Biochemist: How does a minibinder grip a site where an exposed, greasy loop sits beside strands rich in lysine and arginine? That is the problem posed by this bacterial DUF4360 domain-containing protein.

Target: MSTPAQANGGVYFKAPVGFAGTGCAAGSVSVNNANSDTMTILFGNYEAGADSDSGRKRASCNFAVPVRVPQGYQVSKMTADWQGYATGKSQLKRKYFFAGQPFVPWLTTKFNSNYDDDFLKRDNLMHSTSTWSACGRDVNLRINSNIRALRGDSTIGVGALDLQNKVIFKLQWRRCH

Starting binder: EDKELDANQKAHAKVFLEMKDIFEAMKKDSNVTEQDLEDYIKIFYKVEAGFFKIEDAIVEKYN

The two are predicted to dock like this:
Amino acid sequence: MSTPAQANGGVYFKAPVGFAGTGCAAGSVSVNNANSDTMTILFGNYEAGADSDSGRKRASCNFAVPVRVPQGYQVSKMTADWQGYATGKSQLKRKYFFAGQPFVPWLTTKFNSNYDDDFLKRDNLMHSTSTWSACGRDVNLRINSNIRALRGDSTIGVGALDLQNKVIFKLQWRRCH
Amino acid sequence: EDKELDANQKAHAKVFLEMKDIFEAMKKDSNVTEQDLEDYIKIFYKVEAGFFKIEDAIVEKYN
């Protein structure tokens, strides 16, 4: 058996990843590189609109991602890359929060009526790290998203979500009881 | 229309900030239990779902 990589001072994404939503039904997603400082989620059916298999106008996907934060560390930076395609007027909404603290705003990316291309949308998660460490406890990162086709001829799909964990602080530590 | 979608999103964000402030005050109140906080979060999710249903209705109106 192998130990997790020590990238980013030992902060890493753990498995299993919990998920639910019309865009990520069981069997339709693949999670790669759990137990590392990066994680990729591949979607087989996270789509909405005219060209979607279901014809639905809206789809959603919510993840619960355990993150190991070793004693003595606080992590203050993550990135999330949303990769997909959009044709016509549509939107991608997402928000990131830790379990028990869902009161964060939704980030919205809108695609206008003449958009017809792939997209890559990077979010930089430079949050207050005061919620990162209960000493010796993993944190639970929640990632909620939805996509919406806003016109009858619009389509939007998400093919991948890439998470990267970057450690900015390694010298802060706290004594546990 | 775009104006209606924007107004709904602004209302959603405003309600969200107001609910956050109330939640933070509840955490400092010694009479508030952990169950009360959990119940408040459940209410928040219902309110959030309501904003998305309003969004559904707006989109349906213009399709």

Structural biologist: Two binder helices meet both the target's loop, around Phe103, and its basic strands. All structures and outcomes here come from comparing predictions, not from measurement. Each mutant builds on the working design, the best so far, and replaces it only by ranking better.

Biochemist: What does Phe23→Leu/Phe44→Trp do to the binder?

Structural biologist: Both phenylalanines touch target Phe103, and Phe44 also meets Pro102. Predicted affinity falls sharply. No reliable pose emerges, perhaps because the cradle around Phe103 is reshaped.

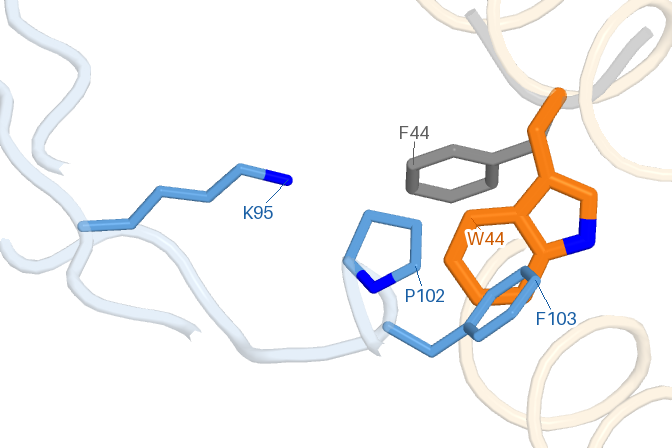
Phe44→Trp overlaid on the earlier pose near target Pro102 and Phe103, with the old side chain gray, the new orange and target residues blue. Dashes in these pictures mark polar contacts in a single prediction; the text goes by what most predictions agree on, which may be fewer bonds.

Biochemist: And Asp6→Tyr/Phe16→Leu?

Structural biologist: Asp6 pairs with target Lys110, while Phe16 lies against target Phe103, Val104 and Pro105. The mutant ranks far worse and cannot be placed confidently. Losing a charge pair may contribute.

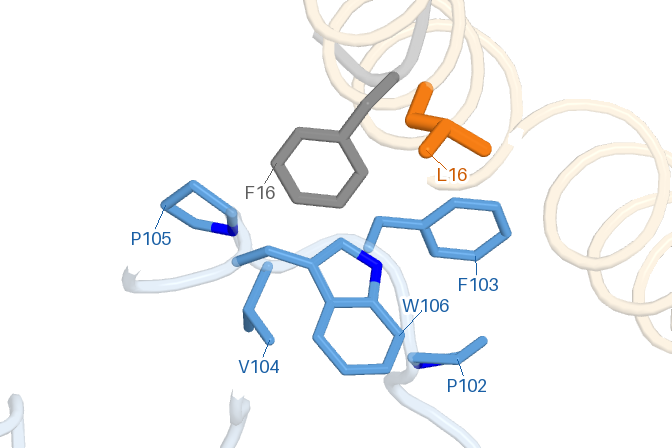
Phe16→Leu overlaid on the earlier pose beside target Pro102 through Trp106.

Biochemist: What about Phe23→Leu/Phe44→Lys?

Structural biologist: These are again two rings around target Phe103. The calculation strongly disfavors the pair and leaves the pose uncertain. Burying lysine against a nonpolar loop is probably costly.

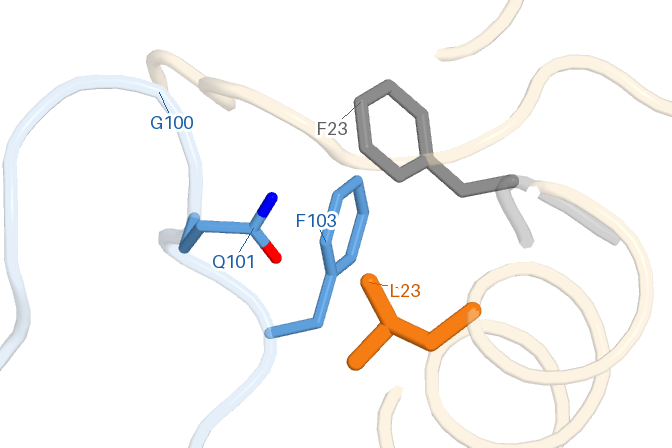
Phe23→Leu overlaid on the earlier pose near target Gly100, Gln101 and Phe103.

Biochemist: Phe52→Arg/Glu55→Pro?

Structural biologist: Phe52 rests on target Trp106, and Glu55 engages target Gln91, Lys93 and Arg148. This is predicted to weaken binding greatly, with no dependable pose. Proline likely disturbs the second helix, while arginine faces an already positive surface.

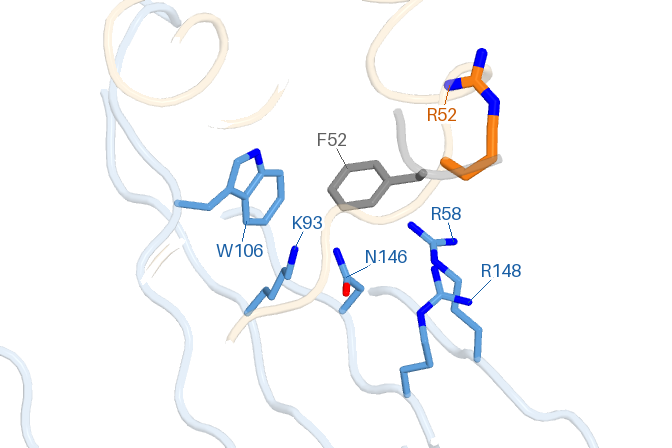
Phe52→Arg overlaid on the earlier pose near target Lys93, Trp106 and Arg148.

Biochemist: How does Phe16→Leu/Glu24→Ser fare?

Structural biologist: Phe16 sits on the loop, whereas Glu24 only grazes target Gln101. The mutant comes out far behind in the prediction, its placement unresolved. Position 16 is the likelier cause, though it isn't isolated.

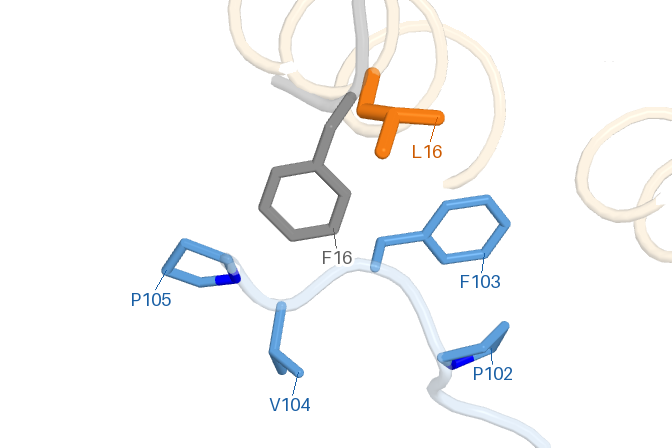
Phe16→Leu overlaid on the earlier pose beside target Pro102 through Pro105.

Biochemist: And Tyr40→Phe/Tyr45→Leu?

Structural biologist: The tyrosines contact target Phe103 and Pro102, respectively. Predicted affinity falls steeply. Without a trustworthy pose, contacts cannot explain why.

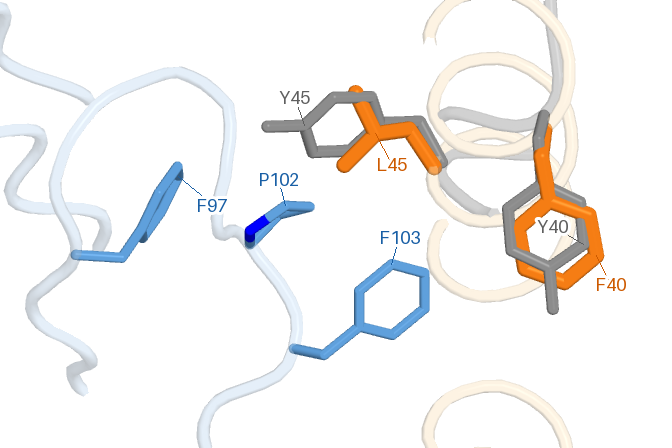
Tyr40→Phe/Tyr45→Leu with target Phe97, Pro102 and Phe103.

Biochemist: What of Asp56→Trp/Val59→Phe?

Structural biologist: Asp56 forms a salt bridge with target Arg148, and Val59 touches target Leu150. This ranks far worse, with no settled pose. Both the lost charge and the added bulk could matter.

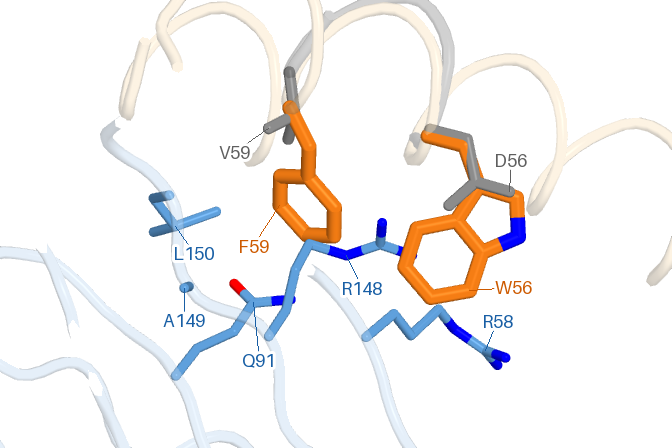
Asp56→Trp/Val59→Phe overlaid on the earlier pose near target Arg148 and Leu150.

Biochemist: Glu48→Asp/Phe52→Trp?

Structural biologist: Both original residues touch target Trp106, and Glu48 also pairs with target Lys95. The mutant is disfavored by the calculation. Trp52 reaches target Lys93, Trp106 and Asn146, and binder Asp56 gains a bridge to target Arg58. Asp48 keeps the hydrogen bond to Trp106 but loses Lys95, so its shorter reach may outweigh those gains.

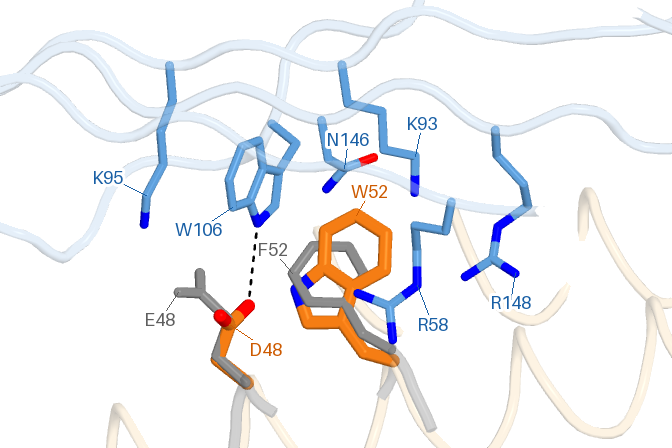
Glu48→Asp/Phe52→Trp with target Lys93, Lys95, Trp106 and Asn146.

Biochemist: How about Phe16→Tyr/Tyr40→Glu?

Structural biologist: Both positions border target Phe103. Predicted affinity falls a long way, and no convincing pose remains. A carboxylate probably suits that ring poorly.

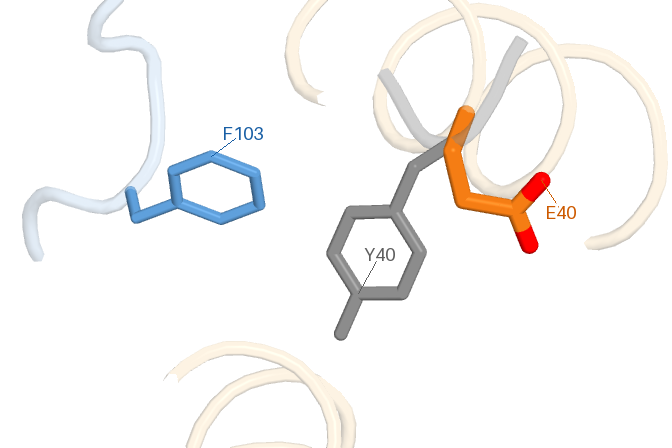
Tyr40→Glu overlaid on the earlier pose beside target Phe103.

Biochemist: And Asp2→Asn/Phe44→His?

Structural biologist: Asp2 pairs with target Lys89, and Phe44 covers target Pro102 and Phe103. The mutant ranks far worse and has no clear placement. Neutralizing the acid and making the ring more polar plausibly both hurt.

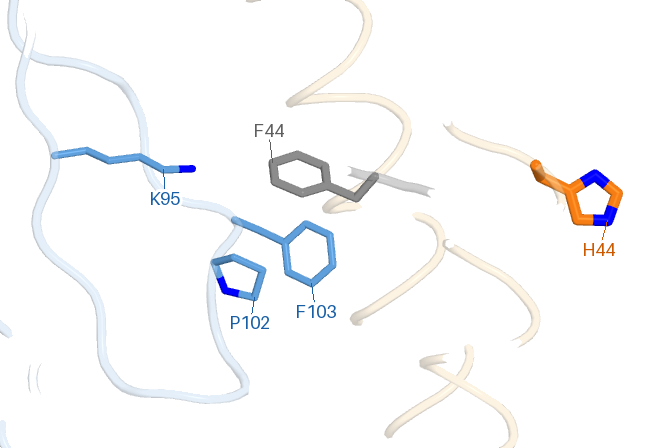
Phe44→His overlaid on the earlier pose near target Lys95, Pro102 and Phe103.

Biochemist: At the same positions, Asp2→Gln/Phe44→Ile?

Structural biologist: The same salt bridge and loop contacts are at stake. This comes out behind in the prediction. Gln2 only brushes target Lys89 and Lys110, and Ile44 keeps target Phe103 but loses Pro102. Packing also thins elsewhere, suggesting a looser fit.

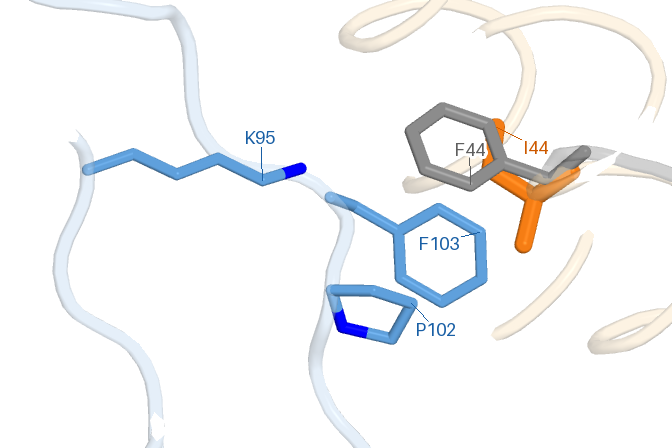
Phe44→Ile with target Lys95, Pro102 and Phe103.

Biochemist: Phe44→Leu/Asp56→Glu?

Structural biologist: Phe44 holds the loop, and Asp56 holds target Arg148. The pair is predicted to weaken binding. The binder adopts a different pose, with Leu44 on target Trp132 and Glu56 skimming target Ala20. The original residues may therefore help fix its position.

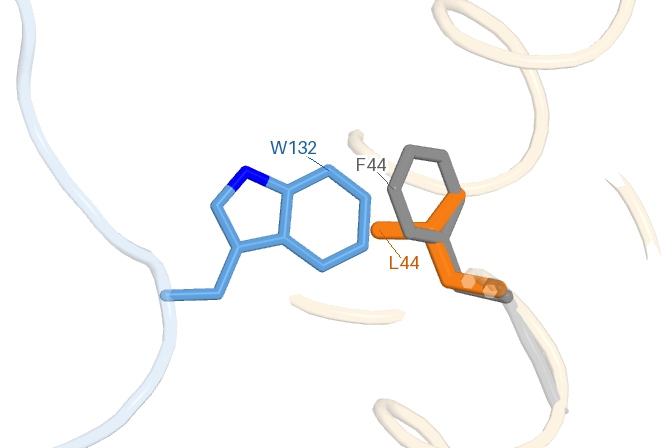
Phe44→Leu near target Trp132, with the old binder laid onto the mutant's pose.

Biochemist: What happens with Phe16→Thr/Ile54→Lys?

Structural biologist: Phe16 touches target Phe103, Val104 and Pro105, while Ile54 has no steady partner. Predicted affinity rises sharply, and this replaces the start as the working design. Thr16 keeps those loop contacts and binder Leu17 now reaches Pro105, although binder Glu48 packs less against target Trp106. A small side chain may let the loop settle closer. Lys54 makes no lasting target contact but could contribute indirectly.

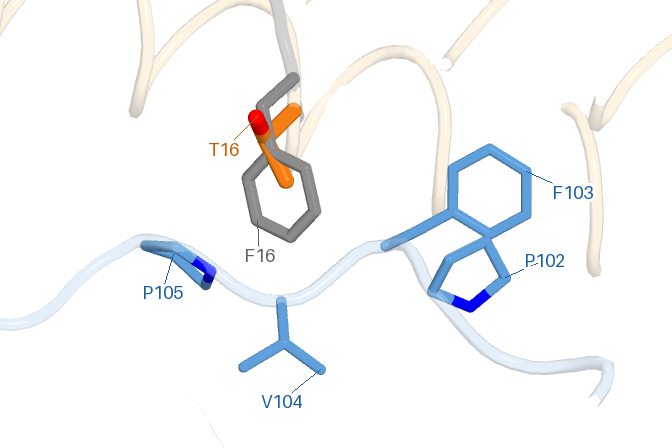
Phe16→Thr with target Pro102 through Pro105.

Biochemist: From there, Gln9→His/Thr16→Lys?

Structural biologist: Gln9 now only grazes target Lys93, Thr108 and Lys110, and Thr16 sits against the loop. The calculation strongly disfavors this mutant and finds no reliable pose. A long, charged lysine probably fits the loop poorly.

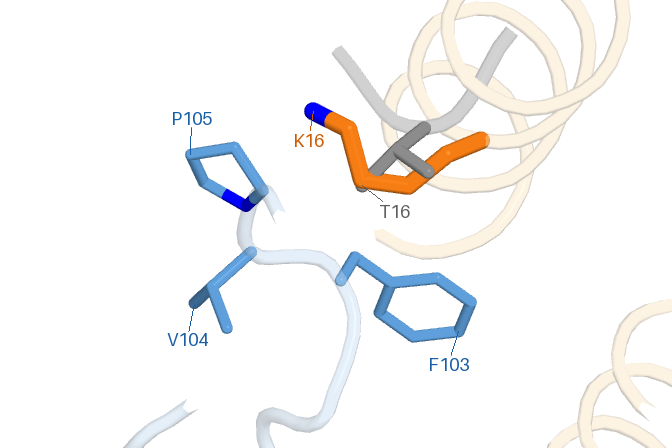
Thr16→Lys with target Phe103, Val104 and Pro105.

Biochemist: And Asp2→Glu/Glu24→Asp?

Structural biologist: Asp2 pairs with target Lys89, and Glu24 brushes target Gln101. Predicted affinity is essentially unchanged, so neither substitution is kept. Glu2 preserves the bridge and Asp24 gives up only a marginal contact, suggesting either acid serves at position 2.

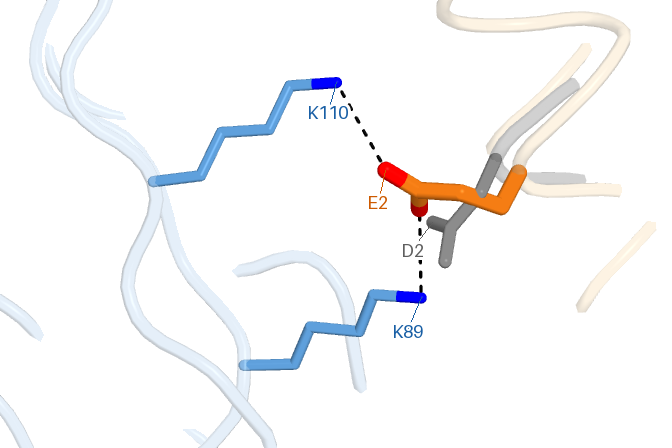
Asp2→Glu with target Lys89 and Lys110.

Biochemist: What about Glu1→Met/Gln9→Asp?

Structural biologist: Glu1 bridges to target Lys89 and Arg151, while Gln9 lightly touches the basic strands. The mutant ranks better and becomes the working design. Met1 lies against target Lys89 and Leu150, Asp9 pairs with target Lys93, and binder Tyr62 gains a backbone hydrogen bond to Arg151. Together these apparently outweigh the lost bridges.

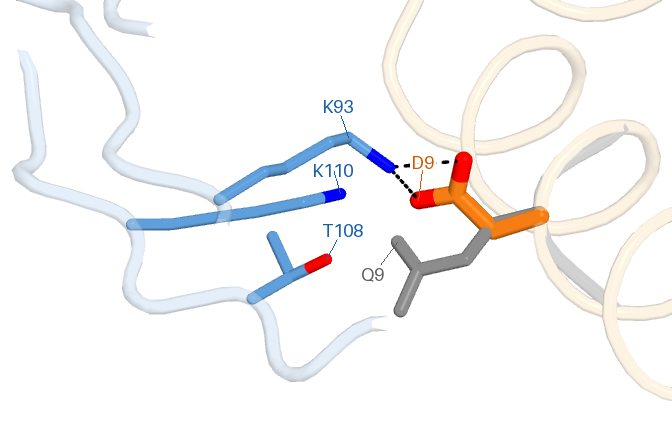
Gln9→Asp with target Lys93, Thr108 and Lys110.

Biochemist: And Phe23→Leu/Tyr62→Arg?

Structural biologist: Phe23 touches target Phe103, and Tyr62 makes that backbone bond to target Arg151. Predicted affinity falls. Leu23 still meets Phe103, but Arg62 scarcely reaches Arg151. Poorer ring packing or repulsion between the arginines could be responsible.

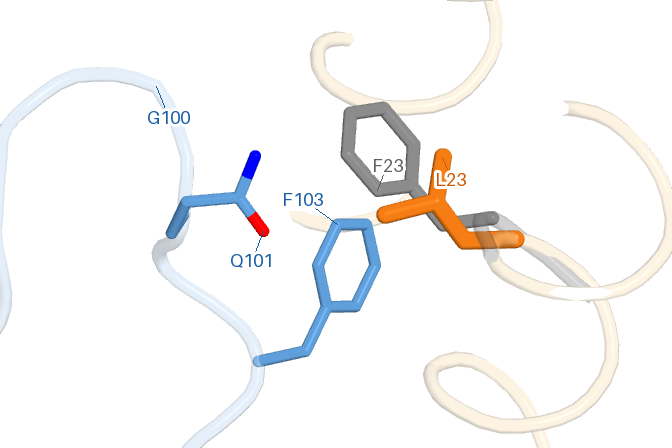
Phe23→Leu with target Gly100, Gln101 and Phe103.

Biochemist: Which design leads overall?

Structural biologist: The one carrying Glu1→Met/Gln9→Asp/Phe16→Thr/Ile54→Lys. It ranks far better than the start, with a confidently predicted interface.

Its sequence: MDKELDANDKAHAKVTLEMKDIFEAMKKDSNVTEQDLEDYIKIFYKVEAGFFKKEDAIVEKYN

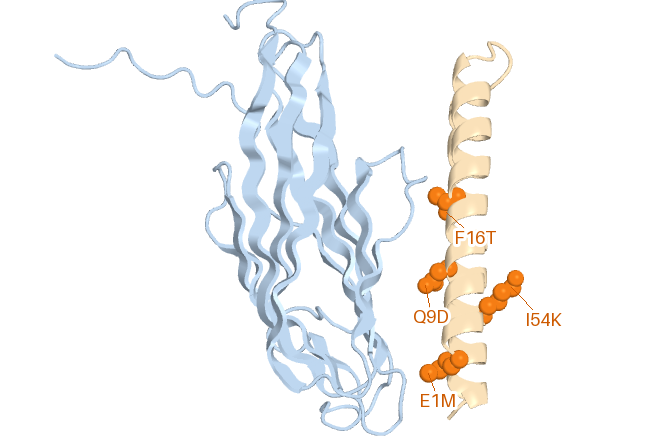
The final complex, with the target pale blue, the binder pale orange and side chains that differ from the start as orange spheres.

Biochemist: So what does this target want from a binder?

Structural biologist: The predictions favor an aromatic cradle of binder Phe23, Tyr40, Phe44 and Tyr45 around target Pro102 and Phe103, with a compact threonine at binder position 16. Along the strands they favor acids: binder Asp6, Asp9, Glu48, Glu55 and Asp56 face target Lys110, Lys93, Lys95 and Arg148, while an acid at position 2 meets nearby target Lys89. Binder Phe52 covers target Trp106, and binder Met1, Leu5 and Val59 surround target Leu150.

Because the substitutions come in pairs, individual preferences remain inferences. Still, the predictions argue against replacing binder Phe23 or Phe44, putting charges into the cradle, shortening Glu48, removing the acids that face the strands, or placing proline in the second helix.